Substitutions in a minibinder against a Rotaria glycoside hydrolase family 31 protein

The target was the glycoside hydrolase family 31 TIM barrel domain-containing protein from unclassified Rotaria.

Target sequence: MFNDYISHNIQFGIINIDSTWATNFNTFIFDPIKFPTIRNMLDGFRKKNIHIVLWMTSMINIDSPNYQYAQDHGYLFNKTIKWWHGPGRLLNYFNVEAVNWWHSQIERLIDDVGPIHAFKV

Starting binder: DDEDLTEEEAREKAARLRRRLAALSRRLAAGEDTRAVRHALFPVAMALQNFLILNFGIQDVPEVVLYWER

In silico complex, binder last:
């Protein structure tokens, strides 16, 4: 049951940009050092009918520049989780205001870099 | 939320979230690929992932691909 809806094979014509594409977890800002021409790169894939998939978590690392805002607004669960990229807290997807804020950052990302087909989470 | 749940309560809450996700996924698979179904599926899947990570640890939560509906 748990694995039935979660895993699926990525089909031909998809590029998955993994793990550390953003400046921190989770700013939703492509690292300009790693990706100096990100919009042009992604537009190139889109012209070839290659769908863009980004890796994402609902984790906000404590050292991320948007952590304090999320913490101050009560958007995060109170549990600090030590994961492979250091300590962070999960965005509370049961809090509608937190979700609206999080999704607004995804919409800004799309404005900056063009359509994103899906997120691998 | 940050509730202290018994193991049974945690399993029941996870089962409810899984049923919601399965119902939405069945609608999508049956050809109801609408903005409303995709819009509902994303936050339900993420809430389930929240719950599983908090209760069972991040290592045991499989990754999913969630389509974005604008």
């Amino acid at each position: 049951m748990f694995n039935d809806y979660i895993s699926h094979n990525i089909q031909f014509g998809i590029i998955n940009i993994d793990s550390t594409w953003a400046t921190n977890f989770n700013t939703f800002i492509f690292d300009p050092i790693k990706f100096p021409t990100i919009r042009n790169m992604l537009d190139g894939f889109r012209k070839k009918n290659i769908h863009i998939v980004l890796w994402m978590t609902s984790m906000i690392n404590i050292d991320s520049p948007n952590y304090q805002y999320a913490q101050d607004h009560g958007y995060l669960f109170n549990k600090t989780i030590k994961w492979w990229h250091g300590p962070g807290r999960l965005l509370n997807y049961f809090n509608v205001e937190a979700v609206n804020w999080w999704h607004s950052q995804i919409e800004r990302l799309i404005d900056d870099v063009g359509p994103i087909h899906a997120f691998k989470v | 939320d940050d509730e202290d749940l018994t193991e049974e309560e945690a399993r029941e809450k996870a089962a409810r979230l899984r049923r919601r996700l399965a119902a939405l996924s069945r609608r999508l698979a049956a050809g109801e690929d609408t903005r409303a179904v995709r819009h509902a599926l994303f936050p339900v899947a993420m809430a389930l992932q929240n719950f599983l990570i908090l209760n069972f640890g991040i290592q045991d939560v499989p990754e999913v691909v969630l389509y974005w509906e604008r």

All structures and binding effects described here were computed, and none was measured.

The first trial, A47Q/N50S, ranked higher than the starting design. In the binder's second helix, Ala47 had touched only target Phe94, whereas Gln47 also lay against Tyr93 and hydrogen-bonded to its backbone. The smaller Ser50 gave up asparagine's hydrogen bonds to target Ser58, Leu91 and Tyr93, touching Leu90 instead. Glutamine may have taken over the anchoring of that target loop, though neither substitution was tested alone. This design became the parent.

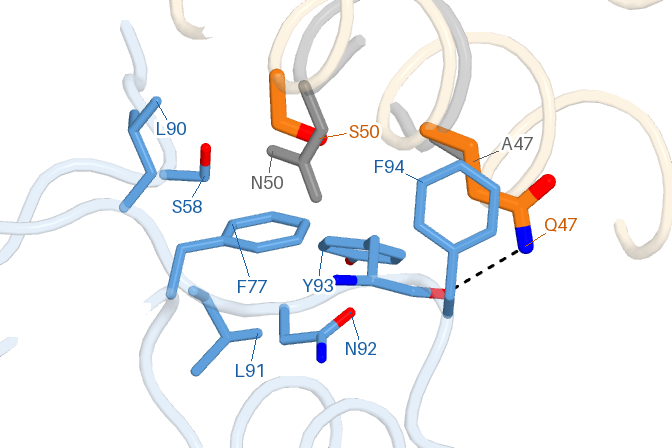
A47Q and N50S near target Ser58, Leu90, Tyr93 and Phe94, with old side chains gray, new ones orange and target residues blue. Dashes in these pictures mark polar contacts in a single prediction; a bond that most other predictions lack is treated as absent in the text.

For W68Q/R70H, the predicted effect was strongly negative. Trp68, in the binder's tail, had nestled among target His103, Ile106, Glu107, Ile110 and Phe119 and hydrogen-bonded to Glu107. Gln68 kept only the Phe119 contact and a backbone bond to His117. His70 touched target Pro115 but lost arginine's salt bridges to Glu107 and Asp111. Both burial and charge pairing suffered, so either could have mattered. The parent was kept.

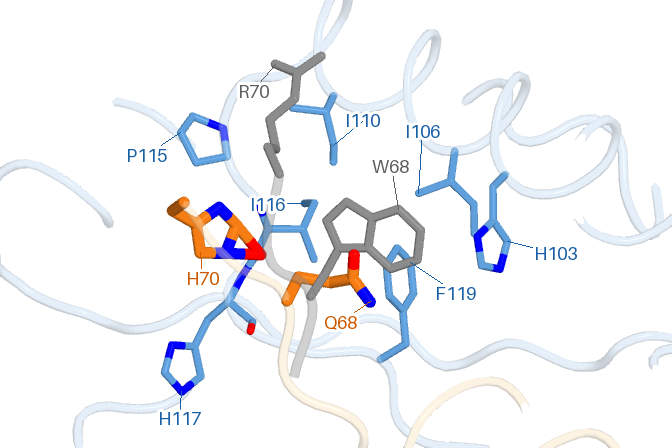
W68Q and R70H with target His103, Ile106, Ile110, Pro115 and Phe119.

Q47A/W68Y ranked far lower than the parent. Returning to alanine removed the hydrogen bond to the backbone of target Tyr93. Tyr68 preserved most of tryptophan's contacts, including the bond to target Glu107, but its smaller ring missed His103. The cost could not be divided between the two, and both were discarded.

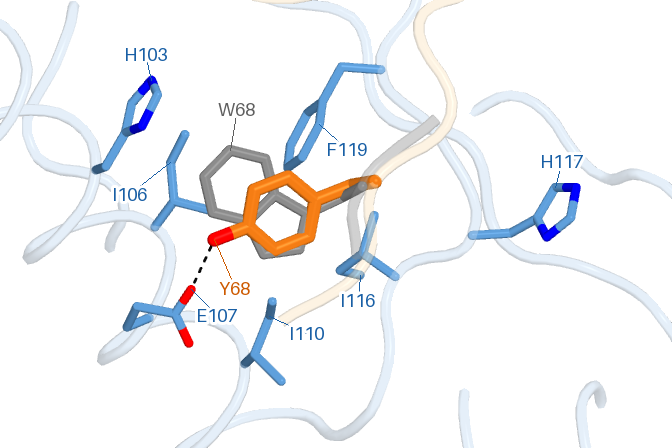
W68Y among target His103, Ile106, Glu107, Ile110 and Phe119.

Next came I58Y/L66Y, which was predicted to be harmful. In a binder loop, Tyr58 touched target Trp83 just as isoleucine had. On the binder's strand, Tyr66 held the backbone bond to target Phe119 but lost leucine's contact with Val121. A rigid ring may have fitted there less well than a branched aliphatic chain, although position 58 could also have contributed. Neither was kept.

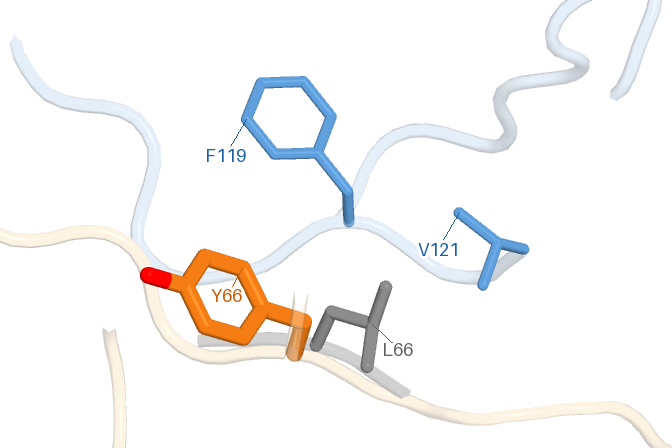
L66Y beside target Phe119 and Val121.

The pair E63W/W68Y also ranked lower. Trp63 rested against target Lys120 but could not replace glutamate's salt bridge. Tyr68 again missed target His103, and this time also lacked the hydrogen bonds to Glu107 and His117. Tyrosine thus looked like an incomplete stand-in for tryptophan, though it had again come with a second substitution. The parent stayed.

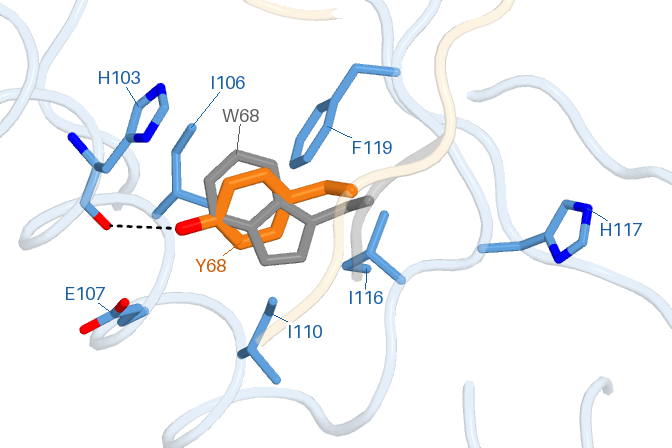
W68Y with target His103, Ile106, Glu107, His117 and Phe119.

The predicted effect of P43R/V64R was positive. Arg43 only grazed target Tyr93, which proline had contacted more fully, and Arg64 kept valine's backbone bond to target Val121. The contacts therefore did not explain the gain. Removing a helical proline or adding positive charge might have helped, but that was conjecture. Both arginines were carried into the new parent.

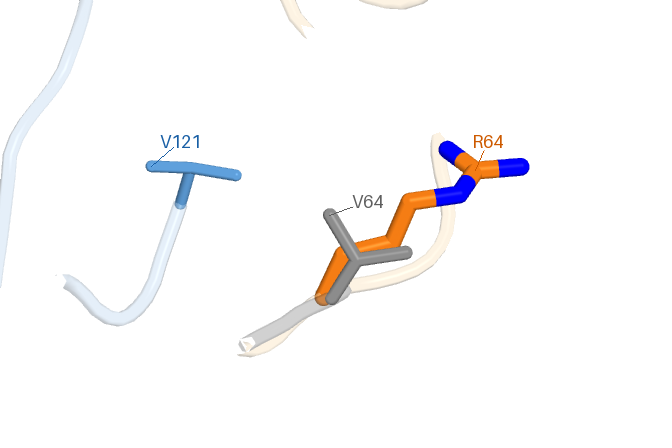
V64R next to target Val121.

V65R was predicted to be harmless, with no real benefit. Valine at this strand position had only brushed target Ala118 and Phe119, and the longer arginine settled against Ala118. Meanwhile, binder Arg70 lost its salt bridge to target Glu107 and binder Ile58 left target Trp83. The parent kept its valine.

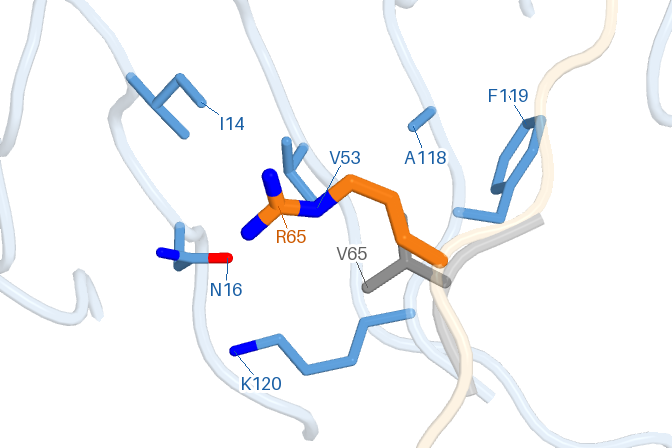
V65R near target Ala118, Phe119 and Lys120.

With L17V/W68S, the design ranked much lower. Val17, in the binder's first helix, still touched target Phe94 as leucine had. Ser68, however, made no lasting contact, abandoning the largely hydrophobic patch around target Ile106, Ile110 and Phe119. That was the likelier cause, given the earlier results at position 68, though it was not isolated. Both substitutions were dropped.

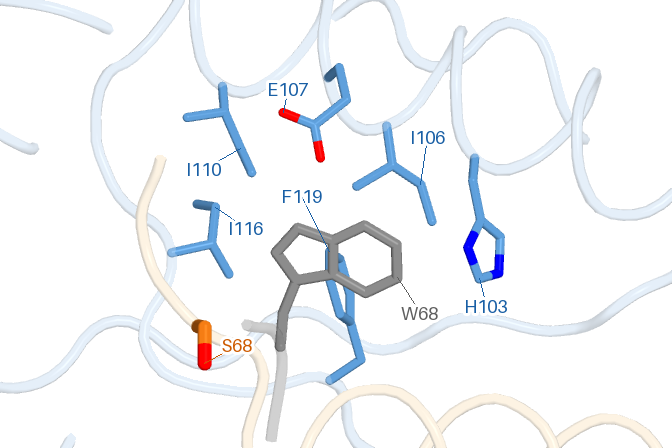
W68S facing target His103, Ile106, Glu107, Ile110 and Phe119.

E63G left the ranking about where it was. In this parent, the loop glutamate was only loosely associated with target Lys120 and Val121, and glycine made no persistent contact. The side chain seemed dispensable, which suggested in hindsight that the cost of E63W/W68Y lay more with the tyrosine, or with tryptophan's bulk, than with the missing charge. Glu63 was retained.

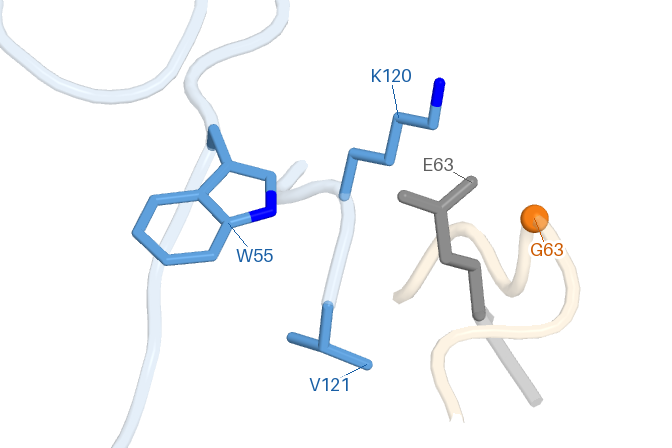
E63G near target Trp55, Lys120 and Val121.

For I53F, the predicted effect was neutral. Isoleucine in the second helix had touched target Leu90, and the larger phenylalanine also reached Met59, Ile81 and Trp83. Binder Ile58 lost its own contact with Trp83, so the ring may partly have displaced an existing interaction. The parent was unchanged.

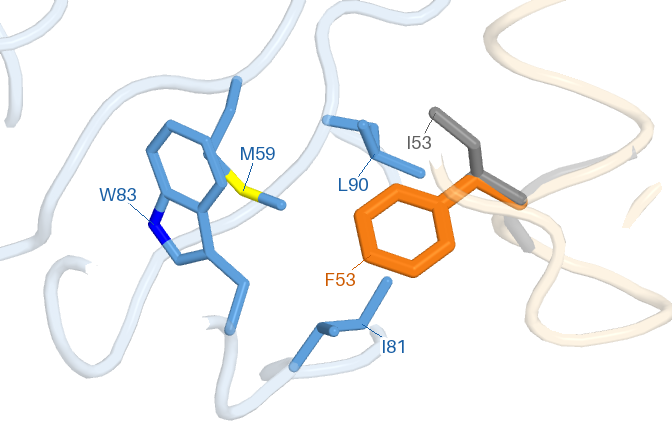
I53F among target Met59, Ile81, Trp83 and Leu90.

R20Q/E63N ranked about level with the parent. Neither arginine nor glutamine at position 20, in the first helix, engaged the target consistently. Asn63 leaned against target Lys120 without a charge to pair with it, again suggesting that the glutamate was optional. The pair was not adopted.

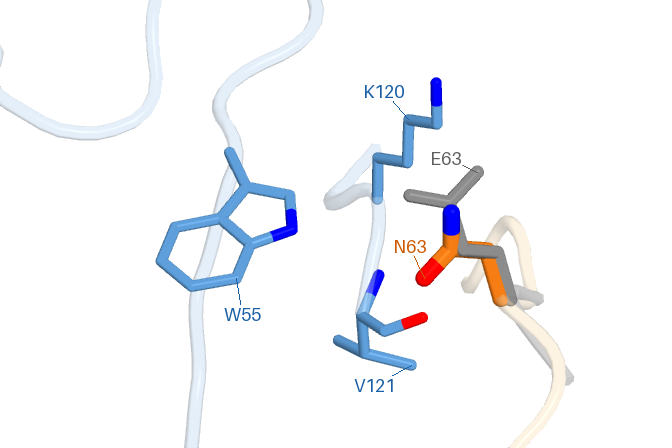
E63N beside target Trp55, Lys120 and Val121.

K13M/R70I was predicted to be harmful. Lys13, in the first helix, had lain against target Phe94, and methionine did not. Ile70 lost contact with the target altogether, including arginine's salt bridges to Glu107 and Asp111. An acidic patch offers little to a hydrocarbon side chain, which plausibly explained the drop, but the lysine's loss may have shared in it. The parent stood.

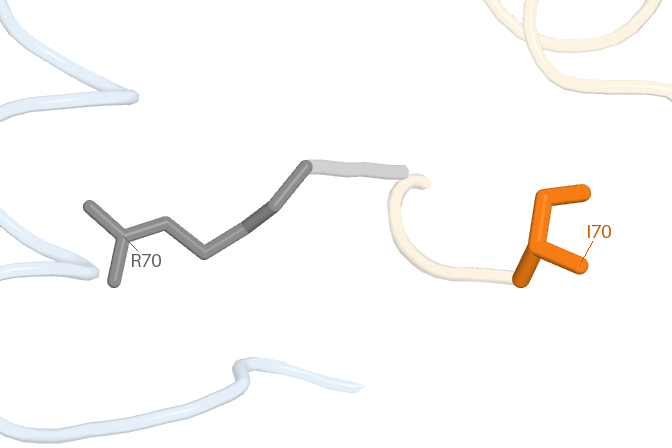
R70I, with the old binder overlaid on the new pose and no target residue near enough to draw.

Near the binder's N-terminus, E3D was predicted to be harmless. Glutamate had made only a glancing contact with target Asn78, and the shorter aspartate made none that persisted. There was apparently little to lose, and Glu3 remained.

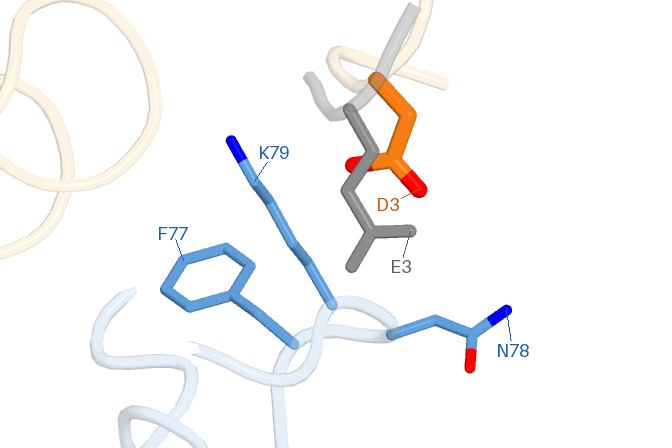
E3D near target Phe77, Asn78 and Lys79.

The neighboring substitution D2E ranked higher. Aspartate had scarcely reached target Phe94, while glutamate lay against both Phe77 and Phe94. With the charge unchanged, the extra methylene probably supplied the reach to these rings. Hydrogen bonds also appeared from binder Glu3 to the backbone of target Lys79 and from binder Ser50 to target Ser58, but both had appeared with E63G without benefit. This design became the parent.

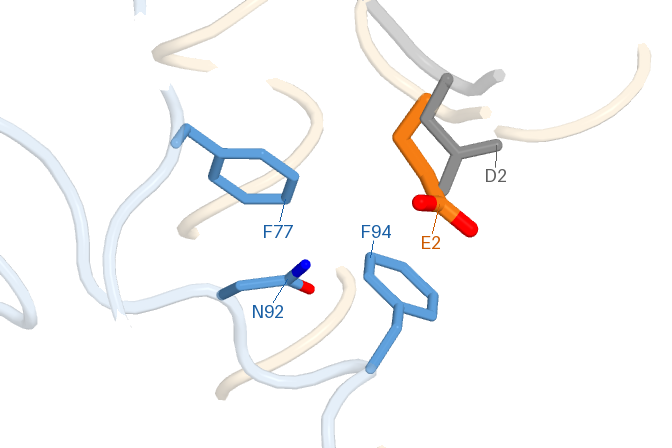
D2E with target Phe77, Asn92 and Phe94.

Q47Y had a strongly negative predicted effect. Tyrosine still contacted target Tyr93 and Phe94 but lost glutamine's hydrogen bond to the Tyr93 backbone. Binder Glu2, Glu3 and Lys13 also lost contacts nearby, perhaps crowded by the ring. As a lone substitution, this supported a need for glutamine's slender, hydrogen-bonding side chain, in keeping with the earlier alanine result. Gln47 was kept.

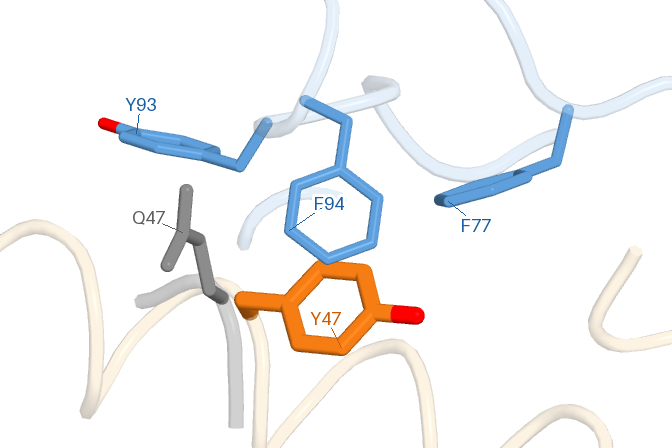
Q47Y against target Phe77, Tyr93 and Phe94.

V65I ranked essentially the same as the parent. Isoleucine reached target Lys120, where valine had only skimmed Ala118 and Phe119. As with arginine, the added contact brought no evident advantage, and the substitution was not taken up.

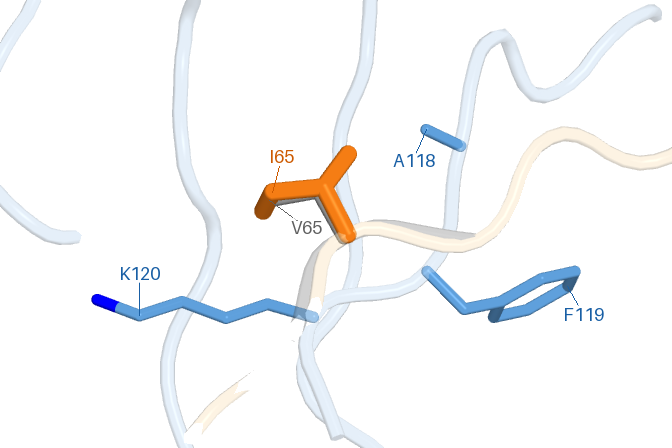
V65I beside target Ala118, Phe119 and Lys120.

The best design overall carried D2E/P43R/A47Q/N50S/V64R. It ranked far higher than the start, and its interface was predicted with confidence.

Final binder: DEEDLTEEEAREKAARLRRRLAALSRRLAAGEDTRAVRHALFRVAMQLQSFLILNFGIQDVPERVLYWER

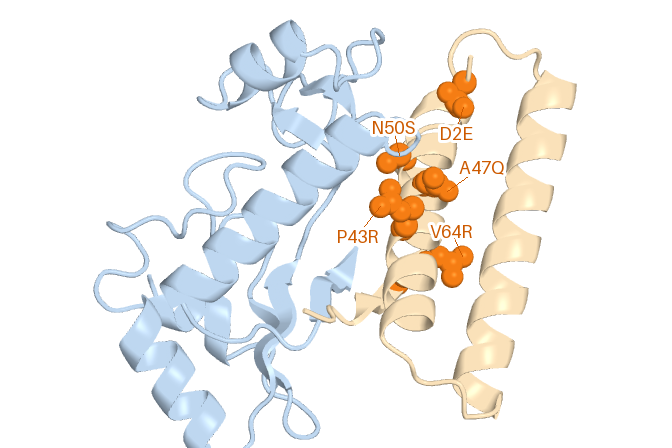
The final complex, with the target pale blue, the binder pale orange and side chains that differ from the start as orange spheres.

The predictions favored a binder that gripped the target's aromatic loop and its helix while pairing with its strand. At the loop, they favored Gln47 bonding to the backbone of target Tyr93, and Glu2 reaching Phe77 and Phe94. At the helix, they favored the large Trp68 ring against target His103, Ile106 and Ile110, with Arg70 facing Glu107 and Asp111, although those positions were only changed in pairs. Between these sites, binder positions 64 and 66 made backbone bonds to target Val121 and Phe119, with aliphatic Leu66 apparently preferred. Binder Phe42, Met46 and Leu54 supplied hydrophobic contacts but were never varied, and Ser50, Arg43 and Arg64 helped only as members of pairs, as far as could be told. Positions 3, 53, 63 and 65 tolerated the single substitutions tried without gain. The predictions argued against tyrosine at 47 and, less directly, against alanine there, smaller side chains at 68, tyrosine at 66 and loss of the positive charge at 70.